Designing a minibinder against a putative transcriptional regulator

The surface this binder covers is a largely helical stretch at the C-terminal end of a putative transcriptional regulator from Paenibacillaceae, where phenylalanines and leucines lie among charged side chains. The binder has 91 residues and lays two helices against it. All structures and changes in binding described here are computed, and none has been measured.

Target sequence: MKVFGARLKNEREKKKSLDSKWTQGYVADLIGVARPTYTAYENGTKQPPMETVNKLADLFNVTTDYLHGKTTTTSPTDTPESPRSEFENLFFFELDKLSEEDKKKALEHVRYLRFLAEQQK

Starting binder sequence: SRSERERRDFRLKRELVESLFGLVRPLLDLIFRAIKRLIERSGGSEEEFRRFERAKRRVYRERRLLERLIRRRLDRQERELEERIRRRRRQ

This is the structural model for those sequences.
Amino acid sequence: MKVFGARLKNEREKKKSLDSKWTQGYVADLIGVARPTYTAYENGTKQPPMETVNKLADLFNVTTDYLHGKTTTTSPTDTPESPRSEFENLFFFELDKLSEEDKKKALEHVRYLRFLAEQQK
Amino acid sequence: SRSERERRDFRLKRELVESLFGLVRPLLDLIFRAIKRLIERSGGSEEEFRRFERAKRRVYRERRLLERLIRRRLDRQERELEERIRRRRRQ
């Protein structure tokens, strides 16, 4: 619990150093819990269910083993600090803000742009 | 139903991502063709063409790796969604 909360806080603070919106409230919203609940996860006073652990691992692009303290190294195959992993996290962060209607509109625009790009061959 | 809406929303997310991937390929092709023509018009050396080809290969490799990473995450999210739906049907 203490290692888990400390690693959560560390990963969120890494993100916050690059983009100040990465507050506890922000992460709570992304994973669908109340802000006090997320704060308790970081402080080690409450343990999240496995589904929530998986969401947090995906959000921060780390393994669940890392969050639980079973390894001291970042994953050898997917490091959380790589530019590729950072882009993936930011990409899903923006993607998951979209409502169903926003996704429909975006898809229409992207398909139109693909149509135009194919015509320039 | 709630499950149908969740599945539809996820399908839209995957379709949008795949469409974005499809947009990247022709844009990269266009950009690299233009750069190659510029090197040719400037009388580019064999060394300049080799550097260009190495850089191009690296960009396409990084594109493939990034797409694979994003697809893996979508696959995990889909499995999680289906598990939630299955649990609800058992209750």

Each candidate makes one or more swaps in the incumbent, the best binder so far. Swapped residues always belong to the binder.

Would Ser3 to Asp, Lys36 to Arg and Gln77 to Glu disrupt binding? No, predicted binding looks undisturbed. Positions 3 and 36, in the first helix, make no lasting target contact before or after. In the second helix, Glu77 rests on target Phe92 as the glutamine did, and its new charge near target Asp96 appears tolerated. The starting design remains the incumbent.

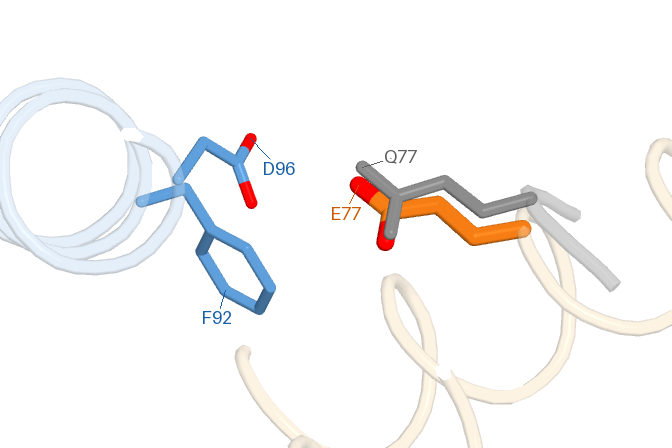
Gln77 to Glu beside target Phe92 and Asp96, with the old side chain gray, the new one orange and target residues blue. Throughout, dashed lines are the polar contacts of just the one model drawn; the text follows the consensus of the predictions, so the two can differ.

Could Leu16 to Met, Leu20 to Phe and Leu66 to Met cost the binder some of its grip? Yes, the predicted grip loosens. Leu16 lay against target Ala106 and Leu107, Leu20 against target Phe91 and Val110, and Leu66 against target Arg84 and Phe87. The candidate has no reliable modelled placement and is dropped. All the replacements are hydrophobic, so shape may be the trouble, though no single swap can be blamed.

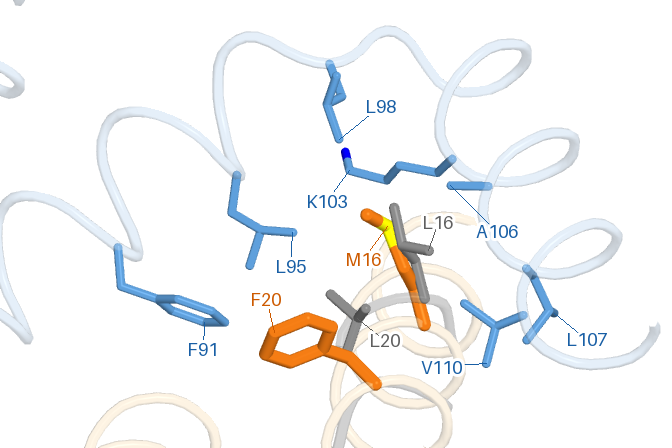
Leu16 to Met and Leu20 to Phe, with target Phe91, Ala106, Leu107 and Val110.

Relative to the incumbent, is the Pro26 to Asp candidate a tighter or a looser binder? Much tighter, by prediction. Pro26, in the first helix, touched target Ala117. Aspartate keeps that contact and adds a salt bridge to target Arg114, while binder Leu30 settles onto target Ala117 and Gln120. The charge pairing, and perhaps a more regular helix without proline, seem to outweigh repulsion from nearby target Glu118. This becomes the incumbent.

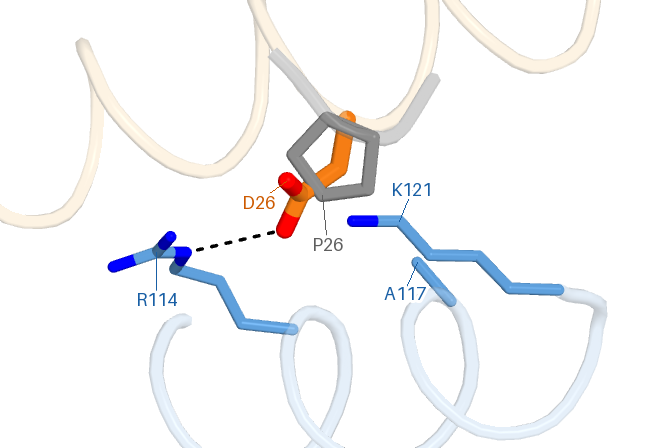
Pro26 to Asp near target Arg114, Ala117 and Lys121, with the old binder laid onto the new pose.

Is a candidate with Arg8 to Leu, Leu23 to Tyr and Glu83 to Gln affinity-enhancing, affinity-reducing or neutral? Affinity-reducing, as modelled. The uncharged replacements give up the salt bridges from Arg8 to target Glu100 and from Glu83 to target Lys55. Tyr23 keeps the leucine's contacts with target Leu113 and Arg114 but loses Val110. Any of these losses could matter, and the incumbent stays.

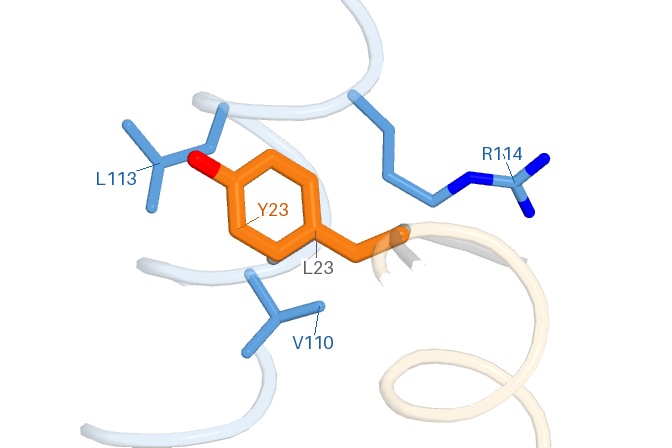
Leu23 to Tyr, with target Val110, Leu113 and Arg114.

How is the thermodynamic favourability of binding affected by Glu67 to Val? It is predicted to go up. Neither side chain at this second-helix position holds a steady contact with the target. Elsewhere, binder Arg25 and Asp26 no longer sit close to like charges on target Arg114 and Glu118, so a small shift in pose may help, but the cause is unclear. Val67 is carried forward.

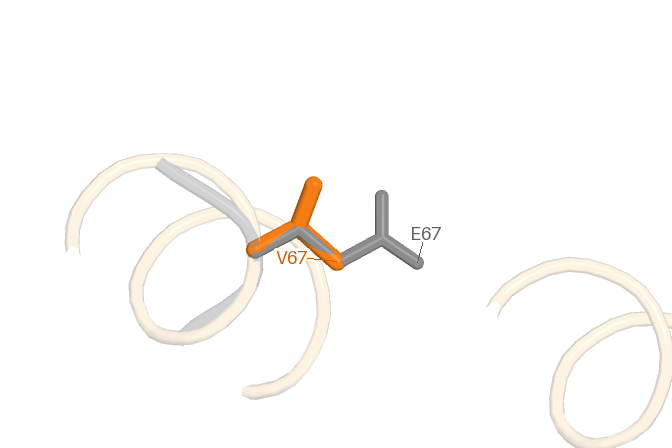
Glu67 to Val, with the old binder laid onto the new pose and no target residue near enough to draw.

Would Leu16 to Tyr disrupt binding? Yes, predicted binding is severely disrupted. Leu16 nestles among target Lys103, Ala106 and Leu107, and with tyrosine there the complex cannot be modelled with confidence. A rigid ring with a polar tip probably fits this snug site poorly. The leucine stays.

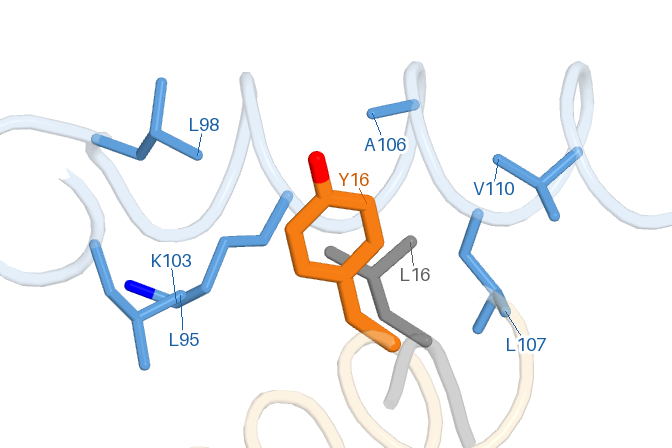
Leu16 to Tyr among target Leu95, Lys103, Ala106 and Leu107.

Could Val17 to Ala, Ser19 to Ala and Leu65 to Ala cost the binder some grip? No, the computed grip tightens. Ala17 still touches target Phe91 but lets go of Leu95, which binder Leu16 now reaches. Ala19 and Ala65 keep their predecessors' contacts with target Val110 and Arg84, respectively. Alanine favours helices and may let the surfaces sit closer, though the credit cannot be divided. All three swaps join the incumbent.

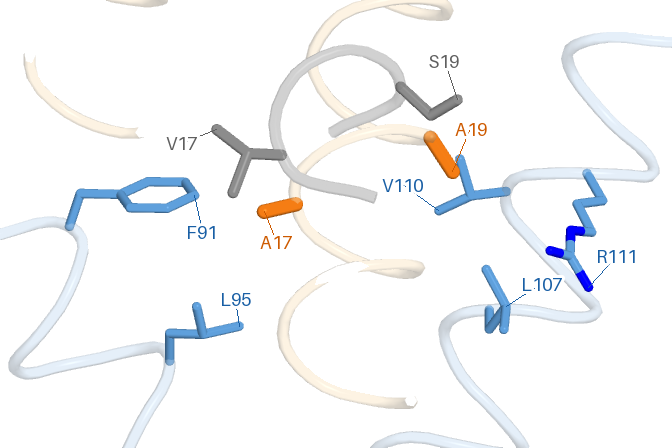
Ser19 to Ala and Val17 to Ala, with target Phe91, Leu95 and Val110.

Does a candidate with Arg33 to Leu, Glu48 to Leu and Leu66 to Ile bind more tightly or more loosely than the incumbent? More tightly, in the prediction. Arg33 only grazed target Gln120 and Lys121, and neither new leucine has a steady target contact. Ile66 keeps the contacts with target Arg84 and Phe87. Binder Asp26 and Asp29 now lie against target Lys121, possibly because a competing positive charge has left position 33. All three swaps are kept.

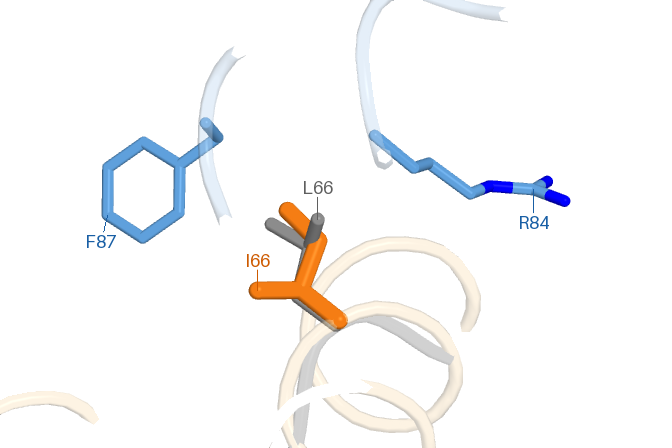
Leu66 to Ile beside target Arg84 and Phe87.

Does the reverse swap, Ile66 to Leu, count as affinity-enhancing, affinity-reducing or neutral? Neutral, as computed. Both side chains cover target Arg84 and Phe87, which suggests that the previous gain came from position 33, position 48 or both. The incumbent keeps Ile66.

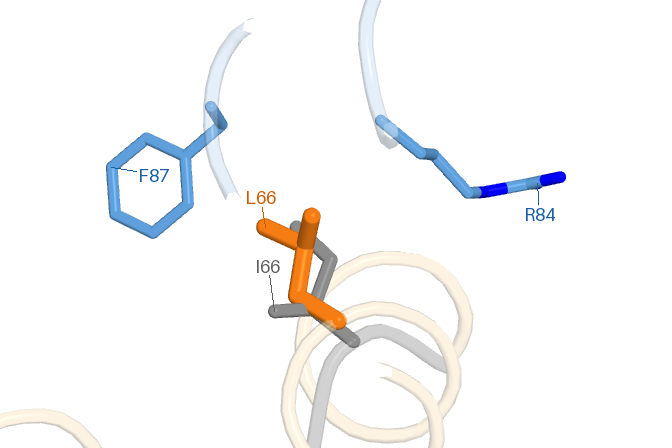
Ile66 to Leu beside target Arg84 and Phe87.

What do Ala17 to Glu, Leu74 to Phe and Gln77 to Asn do to the favourability of binding? It is expected to go down. Phe74 adds target Leu95 to the leucine's contact with Phe92, but the shorter Asn77 hardly reaches target Phe92. Glu17 puts a charge against target Phe91 where a methyl group sat, which may be costly. The swaps are not tested separately, and none is kept.

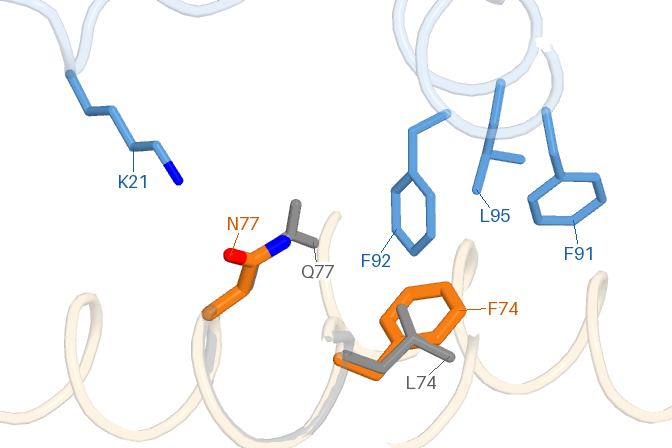
Leu74 to Phe and Gln77 to Asn near target Phe91, Phe92 and Leu95, with the old binder laid onto the new pose.

Would Leu16 to Ile, Leu23 to Ala and Leu69 to Pro disrupt binding? Yes, modelled binding is badly disrupted. Isoleucine, which branches closer to the backbone, loses target Ala106. Ala23 retains target Arg114 but falls short of Val110 and Leu113. In the second helix, Pro69 leaves target Arg84 and only brushes Glu88. Thinner hydrophobic packing is a plausible cause, and the candidate is set aside.

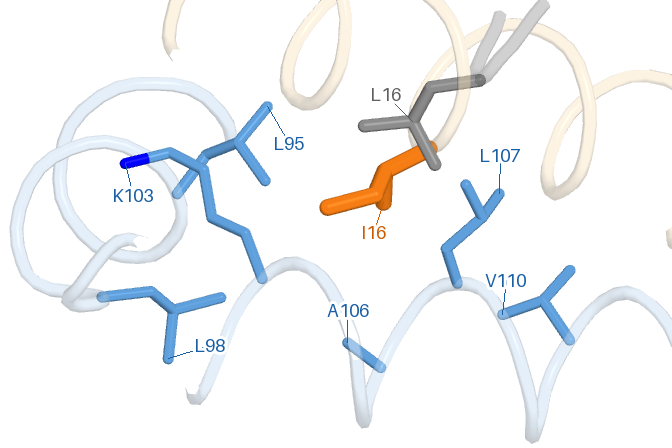
Leu16 to Ile among target Leu95, Lys103, Ala106 and Leu107.

Could Lys13 to Trp, Gly22 to Trp and Leu23 to Trp weaken the binder's grip? Yes, the grip is predicted to loosen. Trp13 gains target Phe91 but trades the lysine's salt bridge to target Asp96 for a hydrogen bond. Trp22 leans on target Arg114, which glycine scarcely met, and Trp23 touches the same residues as leucine. The added bulk apparently fails to repay the lost charge pair or any crowding. The incumbent stands.

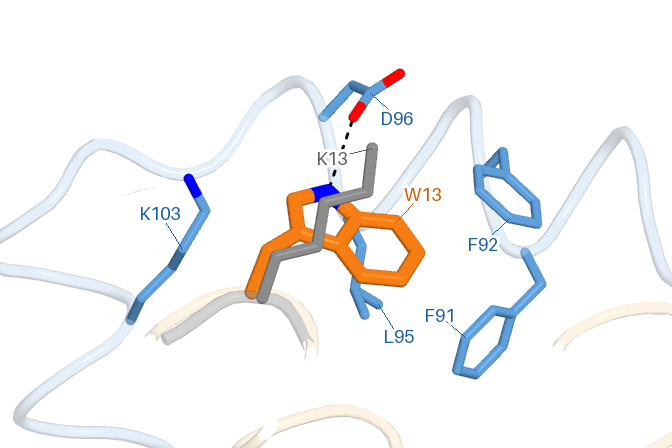
Lys13 to Trp near target Phe91, Phe92, Asp96 and Lys103, with the old binder laid onto the new pose.

Is a candidate with Leu16 to Trp, Leu30 to Gln and Ala65 to Asp tighter or looser than the incumbent? Far looser, by prediction. No trustworthy placement emerges, so the new contacts are unknown. Leu30 had covered target Ala117, Gln120 and Lys121, and Ala65 had met target Arg84. Tryptophan probably overfills the Leu16 site, in keeping with the tyrosine result, but the polar swaps may contribute. None is kept.

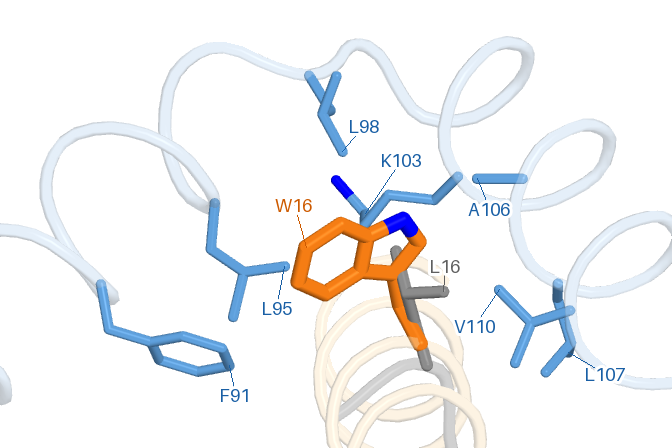
Leu16 to Trp among target Leu95, Lys103, Ala106 and Leu107, with the candidate laid onto the earlier design's pose.

Should Leu12 to Tyr be classed as affinity-enhancing, affinity-reducing or neutral? Neutral, in the model. Tyrosine keeps the leucine's contacts with target Glu100, Lys103 and Lys104 and adds Leu107. One helical turn from position 16, this more polar site seems to have room for a ring without rewarding it. Leu12 stays.

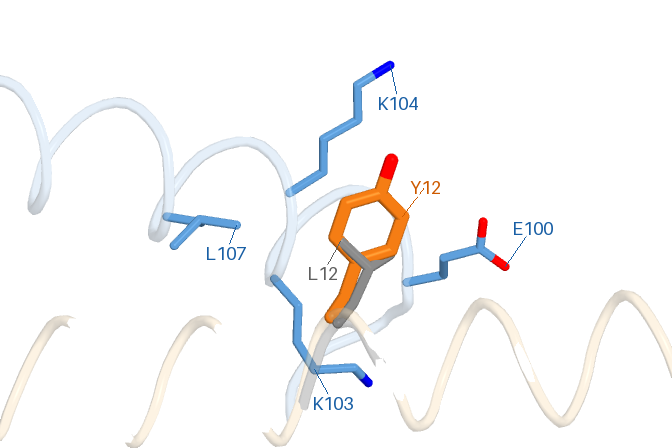
Leu12 to Tyr, with target Glu100, Lys103, Lys104 and Leu107.

How does Leu69 to Pro, on its own, affect the favourability of binding? It is predicted to be about the same. Contact with target Arg84 gives way to a faint touch on Glu88, while binder Ile70 picks up target Phe87 and Glu88, perhaps compensating. Proline usually strains a helix, yet this result points to positions 16 and 23 for the earlier loss involving Pro69. The incumbent is unchanged.

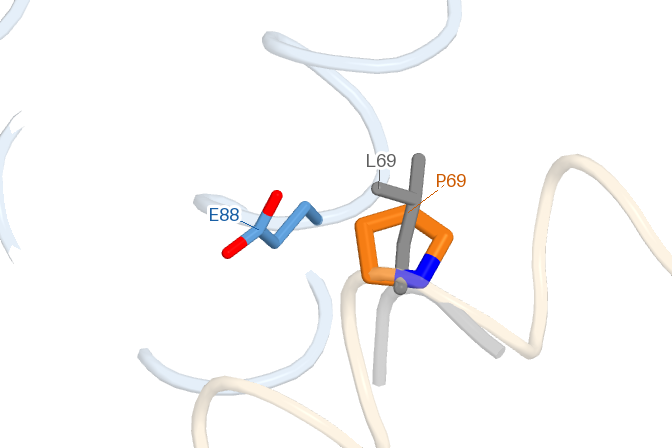
Leu69 to Pro near target Glu88, with the old binder laid onto the new pose.

Would Leu30 to Glu disrupt binding? Yes, binding is predicted to weaken. Leucine spans target Ala117, Gln120 and Lys121, whereas glutamate only skims Lys121, and binder Asp26 loses its salt bridge to that lysine. Despite the positive charge nearby, the site appears to prefer a nonpolar side chain. Leu30 stays.

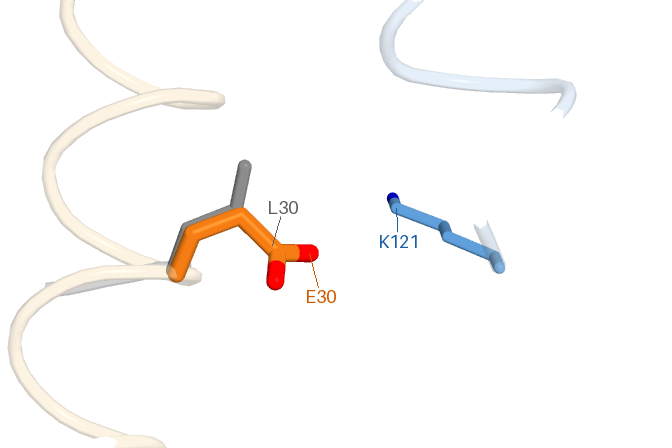
Leu30 to Glu near target Lys121, with the old binder laid onto the new pose.

The best design overall carries Ala17, Ala19, Asp26, Leu33, Leu48, Ala65, Ile66 and Val67. It is predicted to bind far better than the start, with a confidently modelled interface.

Final binder sequence: SRSERERRDFRLKRELAEALFGLVRDLLDLIFLAIKRLIERSGGSEELFRRFERAKRRVYRERRAIVRLIRRRLDRQERELEERIRRRRRQ

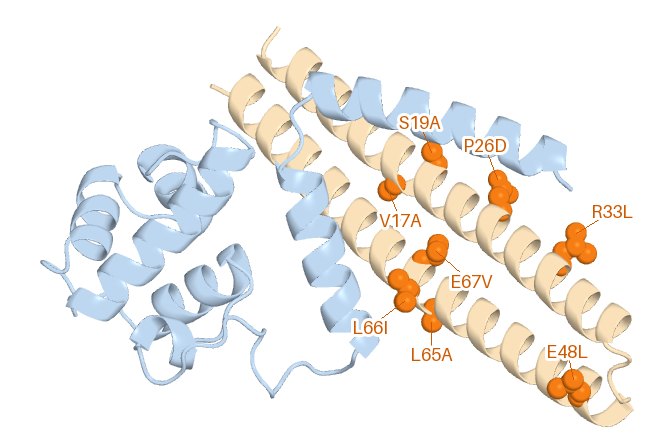
The whole final complex, with the target pale blue, the binder pale orange and the side chains that differ from the start as orange spheres.

Against this target, the predictions favor a row of leucines along the binder's first helix, at 16, 20, 23 and 30, covering the target from Phe91 and Leu95 through Leu107, Val110 and Leu113 to Ala117. The single-swap evidence is clearest for 16 and 30. In the second helix, leucine or isoleucine at 66 meets target Phe87, while Ile70 and Leu74 cover target Phe92. Alanines at 17, 19 and 65 are favored as a group, and positions 12 and 69 are more forgiving.

Around this packing, the predictions favor complementary charges, above all binder Asp26 facing target Arg114 and Lys121. Binder Arg8 and Lys13 also appear worth keeping for target Glu100 and Asp96, though they were only changed alongside other residues. The swaps to avoid are an aromatic ring at 16, an acid at 30 and, less certainly, a charge at 17 or a much larger or smaller side chain at 23.